User: What surface of the DUF3024 domain-containing protein from Vibrio does this minibinder cover?

Target sequence: MSVVNLILHQLEKAAELACHRRNQNLPFEVGTANYAVVEQGVVFMQNHYKMDSNHSDYSSVVAKITYTEHPLYWSLWLRQETQGTETWIPYEYLSGSRTLKEVIEVVVMDPHNSIWFQK

Starting binder: NSSSEENLEDLIIFLREVMELMRKMANSATPEEKARYLKIIEQVVEEFIRISIELAELEAEEEEAQQ

The predicted pose of the binder on its target:
Amino acid sequence: MSVVNLILHQLEKAAELACHRRNQNLPFEVGTANYAVVEQGVVFMQNHYKMDSNHSDYSSVVAKITYTEHPLYWSLWLRQETQGTETWIPYEYLSGSRTLKEVIEVVVMDPHNSIWFQK
Amino acid sequence: NSSSEENLEDLIIFLREVMELMRKMANSATPEEKARYLKIIEQVVEEFIRISIELAELEAEEEEAQQ
């Protein structure tokens, strides 16, 4: 069933808003927030500018929001690298919510500086 | 206004999904199957209304912050 397309489209709009709000408040030197749609979710990434490269950008995947339906529930995950292995771990301070707005506000505000500025 | 165009697109996607579920319900062979589709429709409608309100609140807060 294509019910996923409806919810995913709404999530994409929320992710675009989140990245826009992040970018309004970020110094140029830290790069830009962006997102991509994946199966049943969105991933967030930080685009970086490196001083000693040929100005090629690179992206670091930092977080994702996934959802389940009936009832609609949103989960927030952080990208973590441990000893060369990358995994998704639940965001400790808000692993999920019935309210998309609550999850989006956490991504935007990053109150513990652990979503966008890892390591 | 691109926000209005996006809202219209969202409404079209929503209506298309509901209409497809209604079509499946109309083509169902048993009352039990029809009732199951009706419950799915009710859930889809409730979920879309709720997320639409949340998005509208987020958009309104962004517009107010820019005034």

Reply: The binder's two helices cover one face of a target helix, from L6 to R21, plus neighbouring patches around H70, L72 and W74 and from T99 to I104. This surface mixes hydrophobic side chains with histidines and positive charges. All structures and outcomes here are computed, so they are plausible predictions that no measurement has confirmed. Each variant is compared with the parent sequence, meaning the best design so far.

User: What does D10E+E17W+E47V+E57D do to the binder?

Reply: It is expected to reduce affinity. Binder W17 gains contacts at the target's N-terminus, but E10 loses a hydrogen bond to target Q10, V47 cannot bond to the backbone of target H70 and L72, and the shorter D57 loses the salt bridge to target K101. The polar losses probably outweigh the added packing.

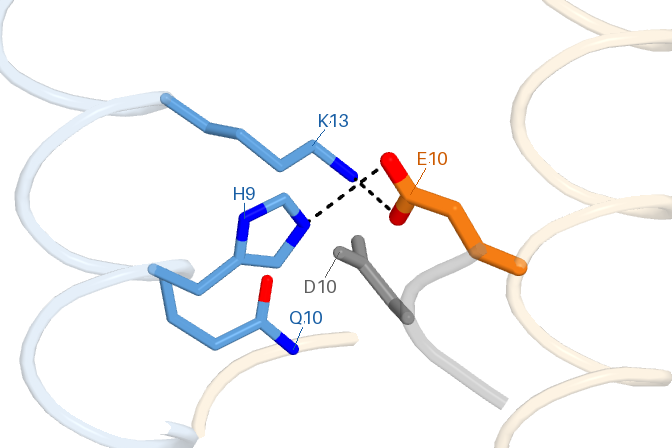
D10E beside target H9, Q10 and K13, with the old side chain gray, the new one orange and target residues blue. Each close-up shows one of several predicted models, with close polar atoms joined by dashes; a bond that most other predictions lack is treated as absent in the text.

User: And D10G+E54L?

Reply: A large reduction in affinity is expected, and the binder cannot be placed reliably. In the parent sequence, D10 engages target H9, Q10 and K13, while E54 bonds to the backbone of target L100 and K101. The replacements may remove a polar anchor from each binder helix.

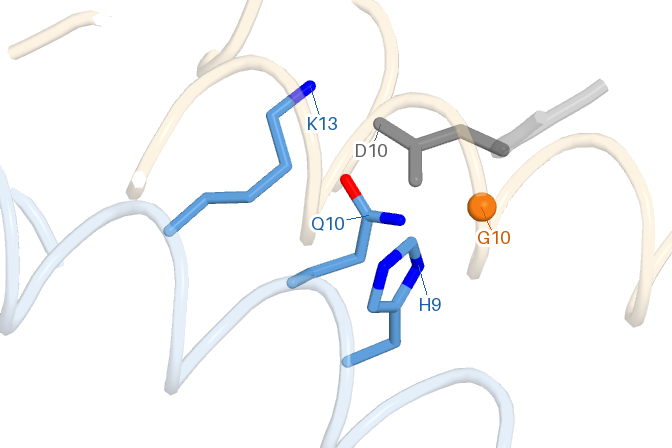
D10G laid onto the parent's pose, with target H9, Q10 and K13.

User: How does E6S+I13L fare?

Reply: This pair is expected to enhance affinity, and the variant becomes the parent sequence. Both original residues only graze the target. Now binder S6 hydrogen-bonds to target K13, and binder L13 rests against target V4 and H9, perhaps because leucine branches farther from the backbone. Either could account for the gain.

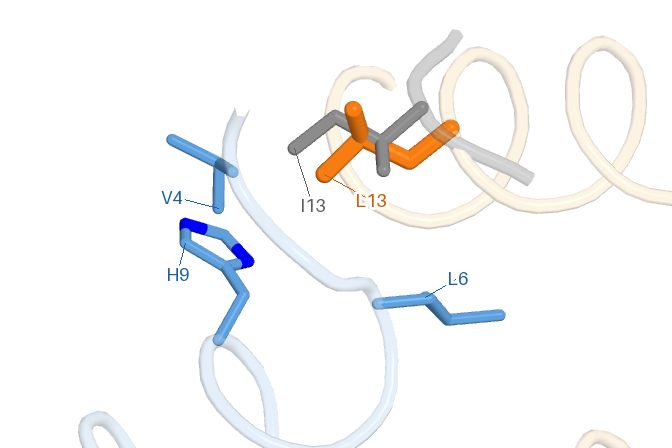
I13L with target V4, L6 and H9.

User: What about F14H+I40V+F48K?

Reply: It is expected to reduce affinity sharply, leaving no dependable binding pose. Binder F14 and F48 both lie against target L6, so polar or charged replacements plausibly disrupt a hydrophobic cluster. Binder I40 has only a marginal contact with target H70 to lose.

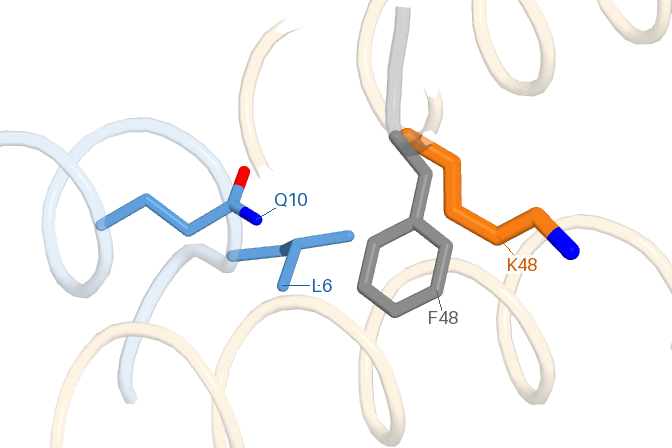
F48K laid onto the parent's pose, with target L6 and Q10.

User: What happens with D10E+L55F+L58G?

Reply: Predicted affinity is greatly reduced, and the bound arrangement is uncertain. Binder L55 fits against target Q10, K13 and A14, where phenylalanine may be too bulky. Glycine at binder position 58 removes a hydrophobic side chain and may weaken the helix, while E10 lengthens the partner of target H9 and K13.

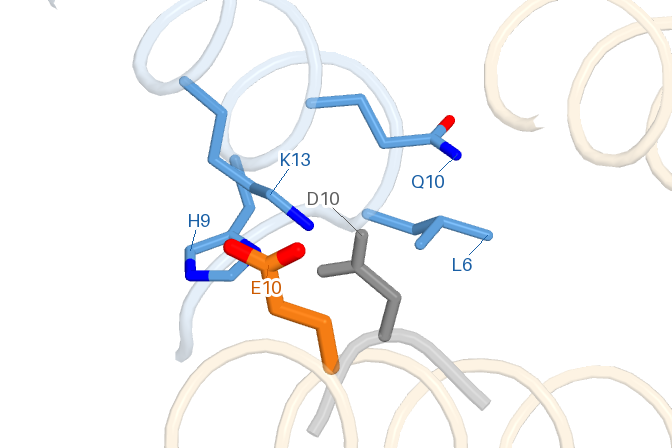
D10E laid onto the parent's pose, with target L6, H9, Q10 and K13.

User: And S6Y+D10A+L55N+E61N?

Reply: These are expected to reduce affinity substantially, with no trustworthy pose to inspect. The binder gives up the serine that bonds to target K13, the acids that pair with target K13 and K101, and the leucine covering target A14. Their separate costs are unknown.

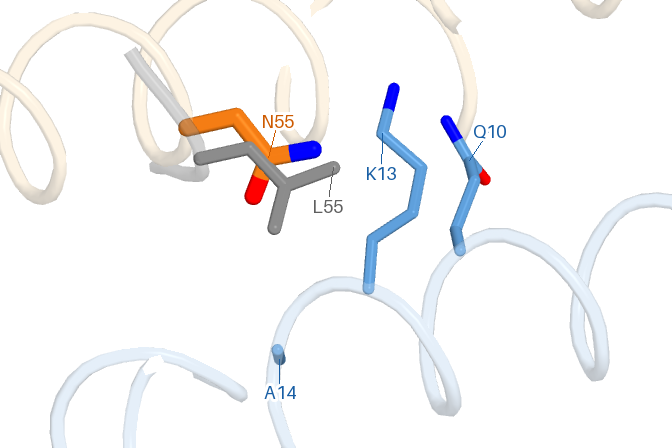
L55N laid onto the parent's pose, with target Q10, K13 and A14.

User: What comes of I40H+E62V?

Reply: Enhanced affinity is expected, so both replacements carry forward. Binder H40 settles against target H70, which isoleucine only brushes. Binder V62 gives up glutamate's hydrogen bond to target H20 but contacts target L17, H20 and R21, with a backbone hydrogen bond to Q24. A compact hydrophobic residue seems to suit this patch.

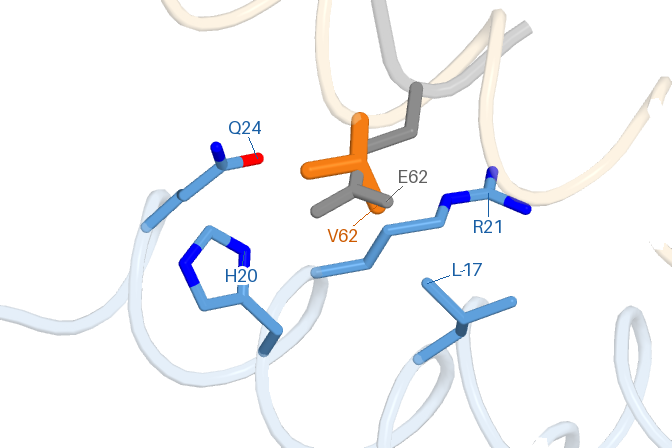
E62V with target L17, H20, R21 and Q24.

User: How about R36E+F48Y+E54F?

Reply: This variant is expected to enhance affinity and takes over as the parent sequence. Binder F54 trades hydrogen bonds to the target backbone for packing against target K101, I104 and E105. Binder position 48 shifts from target L6 to Q10, while position 36 makes no lasting contact. The glutamate's bonds thus appear dispensable in this setting.

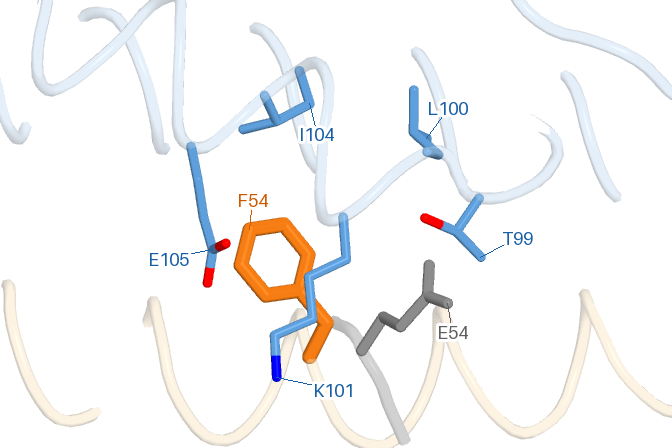
E54F with target T99, L100, K101, I104 and E105.

User: What does N7D+H40R do?

Reply: Predicted affinity is essentially unchanged, so the parent sequence stays. Binder D7 turns a hydrogen bond with target K13 into a salt bridge, but R40 loses most contact with target H70. The effects may cancel.

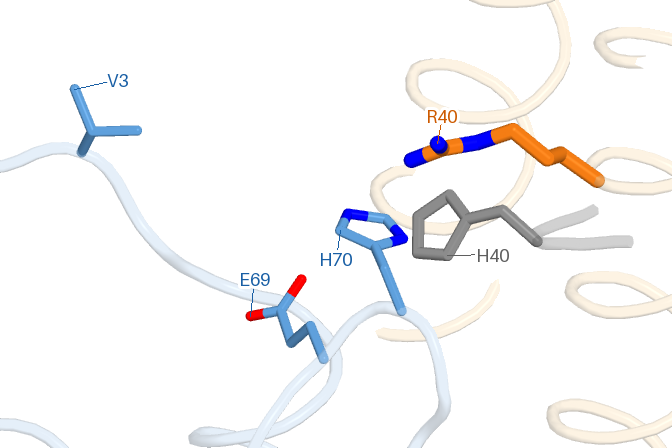
H40R with target V3, E69 and H70.

User: And E9K+Q43E+L58F?

Reply: No appreciable change in affinity is expected, and the variant is set aside. Binder E43 adds a salt bridge to target R98, F58 extends from target L17 to A18 and R21, and binder position 9 stays off the interface. Binder F54 loses target E105, but the contacts do not clearly explain the tie.

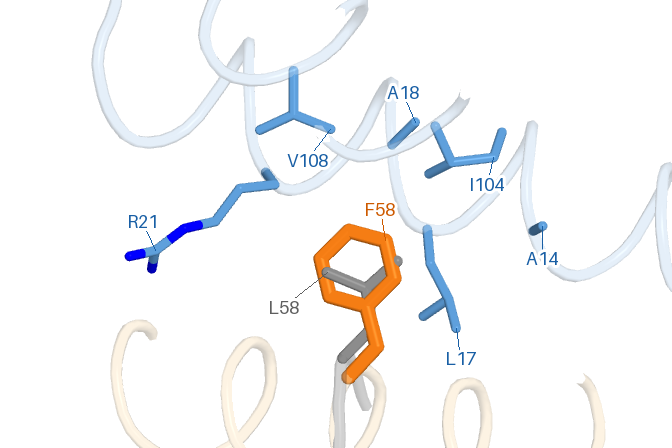
L58F with target A14, L17, A18, R21 and I104.

User: What is the effect of E47S+Y48H?

Reply: The pair is expected to reduce affinity. Binder E47 lies against target L72 and T99 and hydrogen-bonds to W74 and the L100 backbone, whereas serine scarcely reaches L72. Binder H48 bonds to target Q10 without tyrosine's packing. Both smaller residues probably leave the surface less well filled.

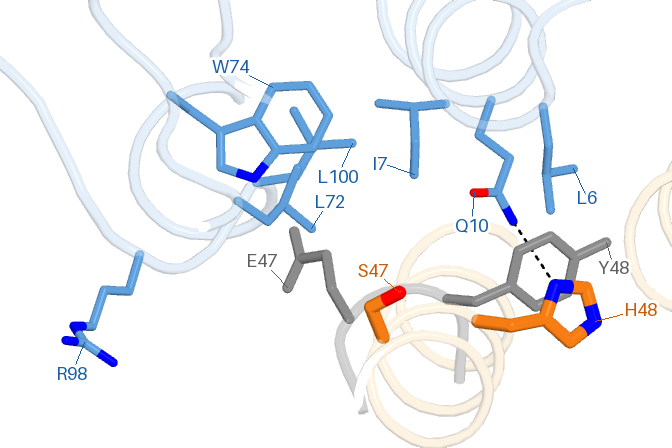
E47S+Y48H with target residues including Q10, L72, W74 and L100.

User: How does E17W+I51M+L55V+E59M compare?

Reply: Reduced affinity is the prediction. Binder V55 keeps target K13 but loses Q10 and A14, and binder W17 exchanges target M1 and S2 for I7. Binder M51 adds target W74, while M59 retains target L17. Shortening binder L55 is a plausible cause, though it is not isolated.

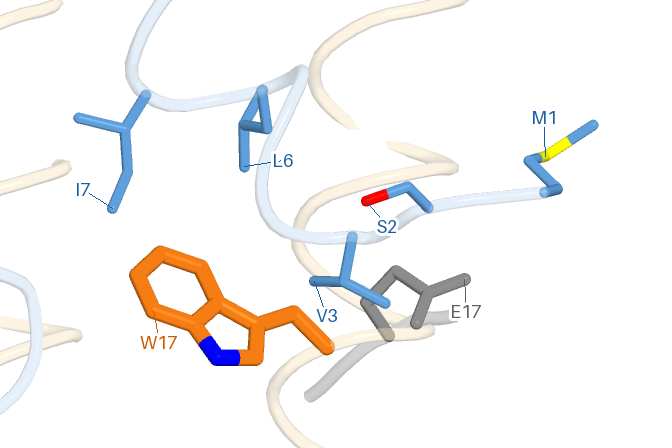
E17W with target M1, S2, V3, L6 and I7.

User: What about F14M+E61F?

Reply: Together they are expected to reduce affinity. Binder F61 gains packing against target R21, but M14 holds only target L6, where phenylalanine also reaches V3. Binder E17 loses contact with the target's first three residues too, suggesting a looser fit at that end.

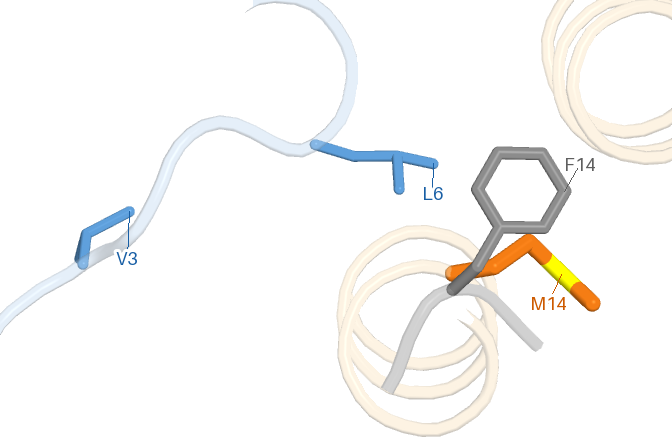
F14M with target V3 and L6.

User: And R16E+Q43E+E47D+E63R?

Reply: This set is expected to enhance affinity, and all four enter the parent sequence. Binder E43 hydrogen-bonds to target H70 instead of the L72 backbone. Binder D47 keeps target L72 but drops glutamate's other contacts, and binder positions 16 and 63 have no stable target partner. Elsewhere, binder S6 regains target K13 and F54 reaches target L100. These mixed changes do not single out a cause.

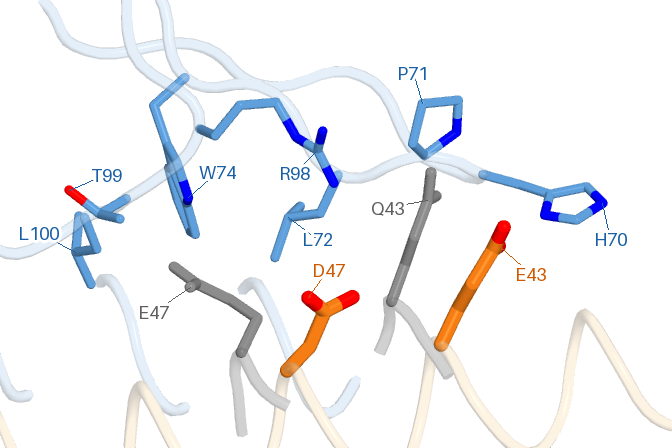
Q43E+E47D with target residues including H70, L72, W74 and R98.

User: What does E9K+Y37I change?

Reply: Affinity is expected to hold steady, and neither replacement is kept. Binder K9 makes fuller contact with target H9 than glutamate does, while neither residue at binder position 37 steadily engages the target. Both positions seem peripheral.

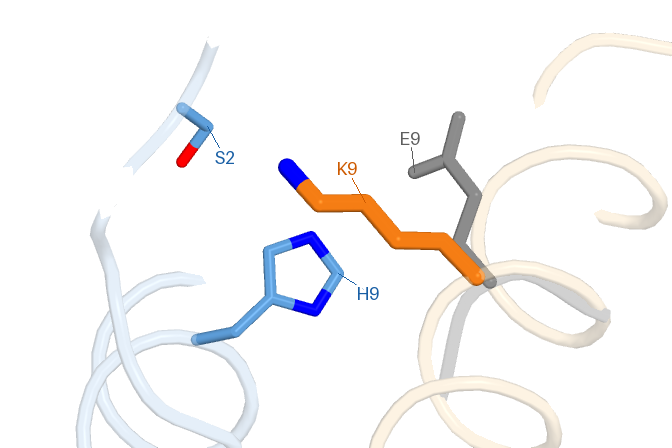
E9K with target S2 and H9.

User: How does I51V+L58H+E61M do?

Reply: The prediction is reduced affinity, despite added contacts. Binder H58 spreads beyond target L17 to A14, A18, R21 and I104 and forms hydrogen bonds. Binder M61 leans on target R21, and V51 retains target Q10. The contacts do not explain the loss, although burying a polar histidine could be costly.

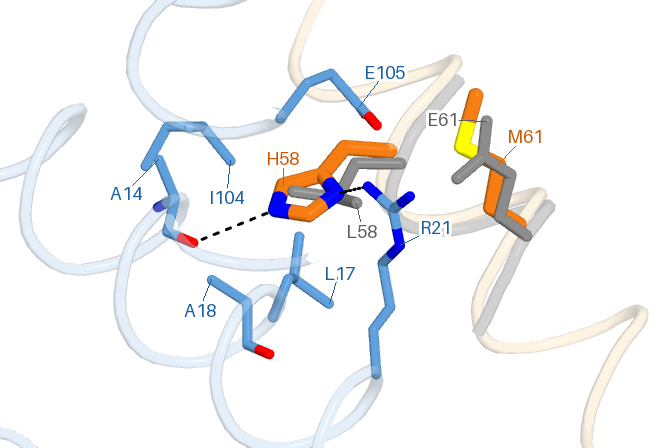
L58H+E61M with target A14, L17, A18, R21, I104 and E105.

User: What happens with E17A+M25R?

Reply: It is expected to reduce affinity, and the binder adopts a different pose. Alanine removes a binder acid near target E69, which ought to ease repulsion, and binder position 25 has no persistent target contact before or after. The cause may be indirect, such as altered packing between the binder's helices.

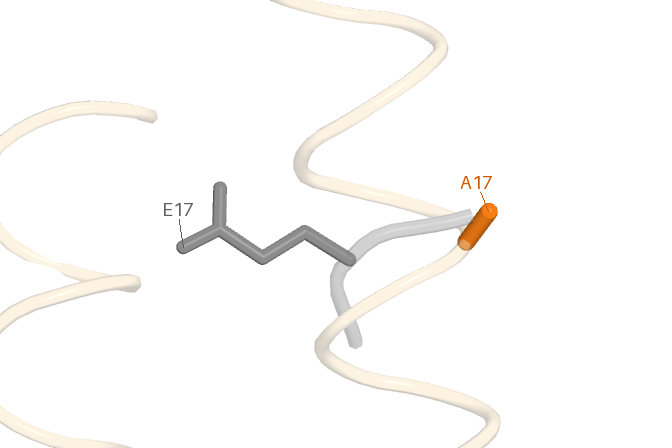
E17A, with the parent binder laid onto the variant's pose.

User: And S52D+V62A+A65I?

Reply: A reduction in affinity is expected. Binder A62 just skims target H20, surrendering valine's contacts with target L17, R21 and Q24. Binder I65 picks up target Q24, and position 52 remains marginal beside target Q10. Alanine is probably too small for its patch.

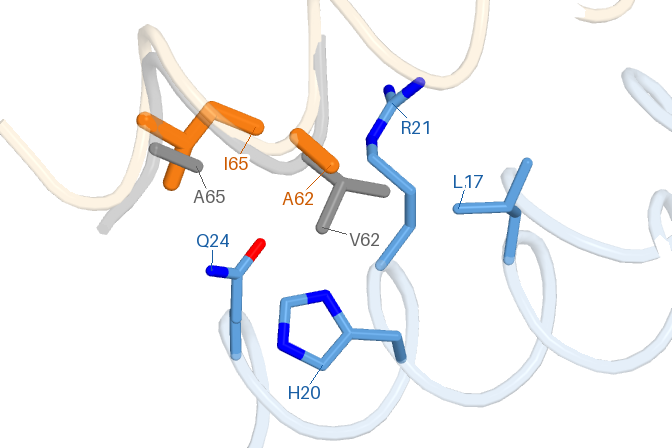
V62A+A65I with target L17, H20, R21 and Q24.

User: What about F14M+V62E?

Reply: This pair is expected to reduce affinity. Binder M14 still contacts target L6, while E62 hydrogen-bonds to target H20 and Q24 but no longer covers target L17 and R21. That fits a preference for valine, although F14M may share responsibility.

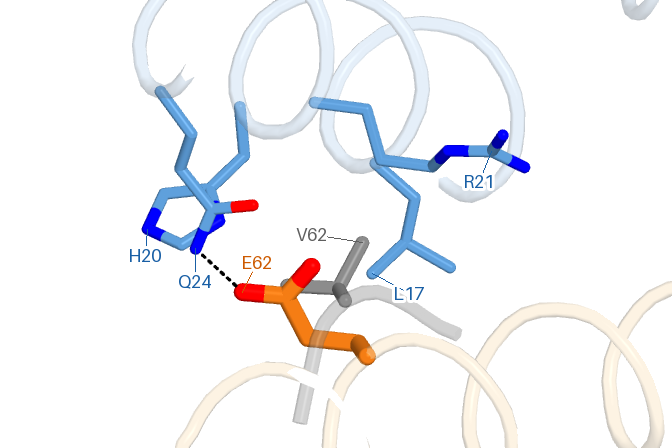
V62E with target L17, H20, R21 and Q24.

User: Which design is best overall?

Reply: It combines E6S+I13L+R16E+R36E+I40H+Q43E+E47D+F48Y+E54F+E62V+E63R. Together these are expected to enhance affinity greatly over the start, and the interface is modelled with confidence.

Final binder: NSSSESNLEDLILFLEEVMELMRKMANSATPEEKAEYLKHIEEVVEDYIRISIFLAELEAEVREAQQ

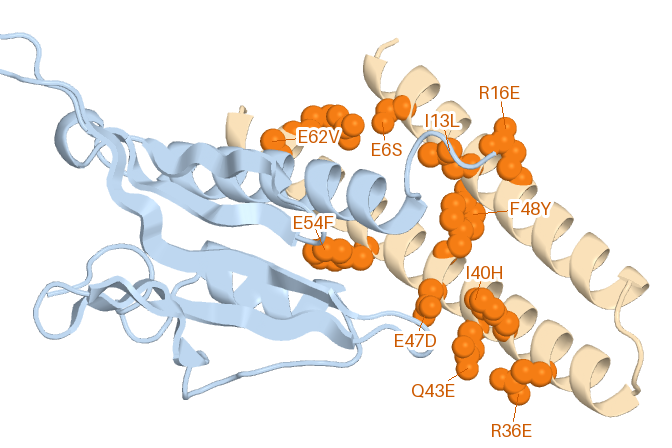
The final complex, with the target pale blue, the binder pale orange and side chains that differ from the start as orange spheres.

User: What does this target want from a binder?

Reply: The predictions favor hydrophobic packing flanked by polar contacts, though the replacements come in groups, so each preference is an inference. On the binder's first helix, they favor small polar S6 and N7 and acidic D10 around target K13, with hydrophobic L13 and aromatic F14 over target L6.

On the binder's second helix, they favor H40 and the acids E36, E43 and D47 facing the target loop that holds H70 and L72. Farther along, aliphatic binder I51 and L55 cover the area around target Q10, aromatic F54 covers target L100, K101 and I104, and binder L58 and V62 meet target L17.

The predictions argue against replacing binder D10, F14 or L55, putting lysine or histidine at position 48, losing position 47's contact with target L72, or making position 58 or 62 tiny or polar. Extra contacts alone do not ensure higher predicted affinity, and side chains that match each patch in size and polarity appear to matter more.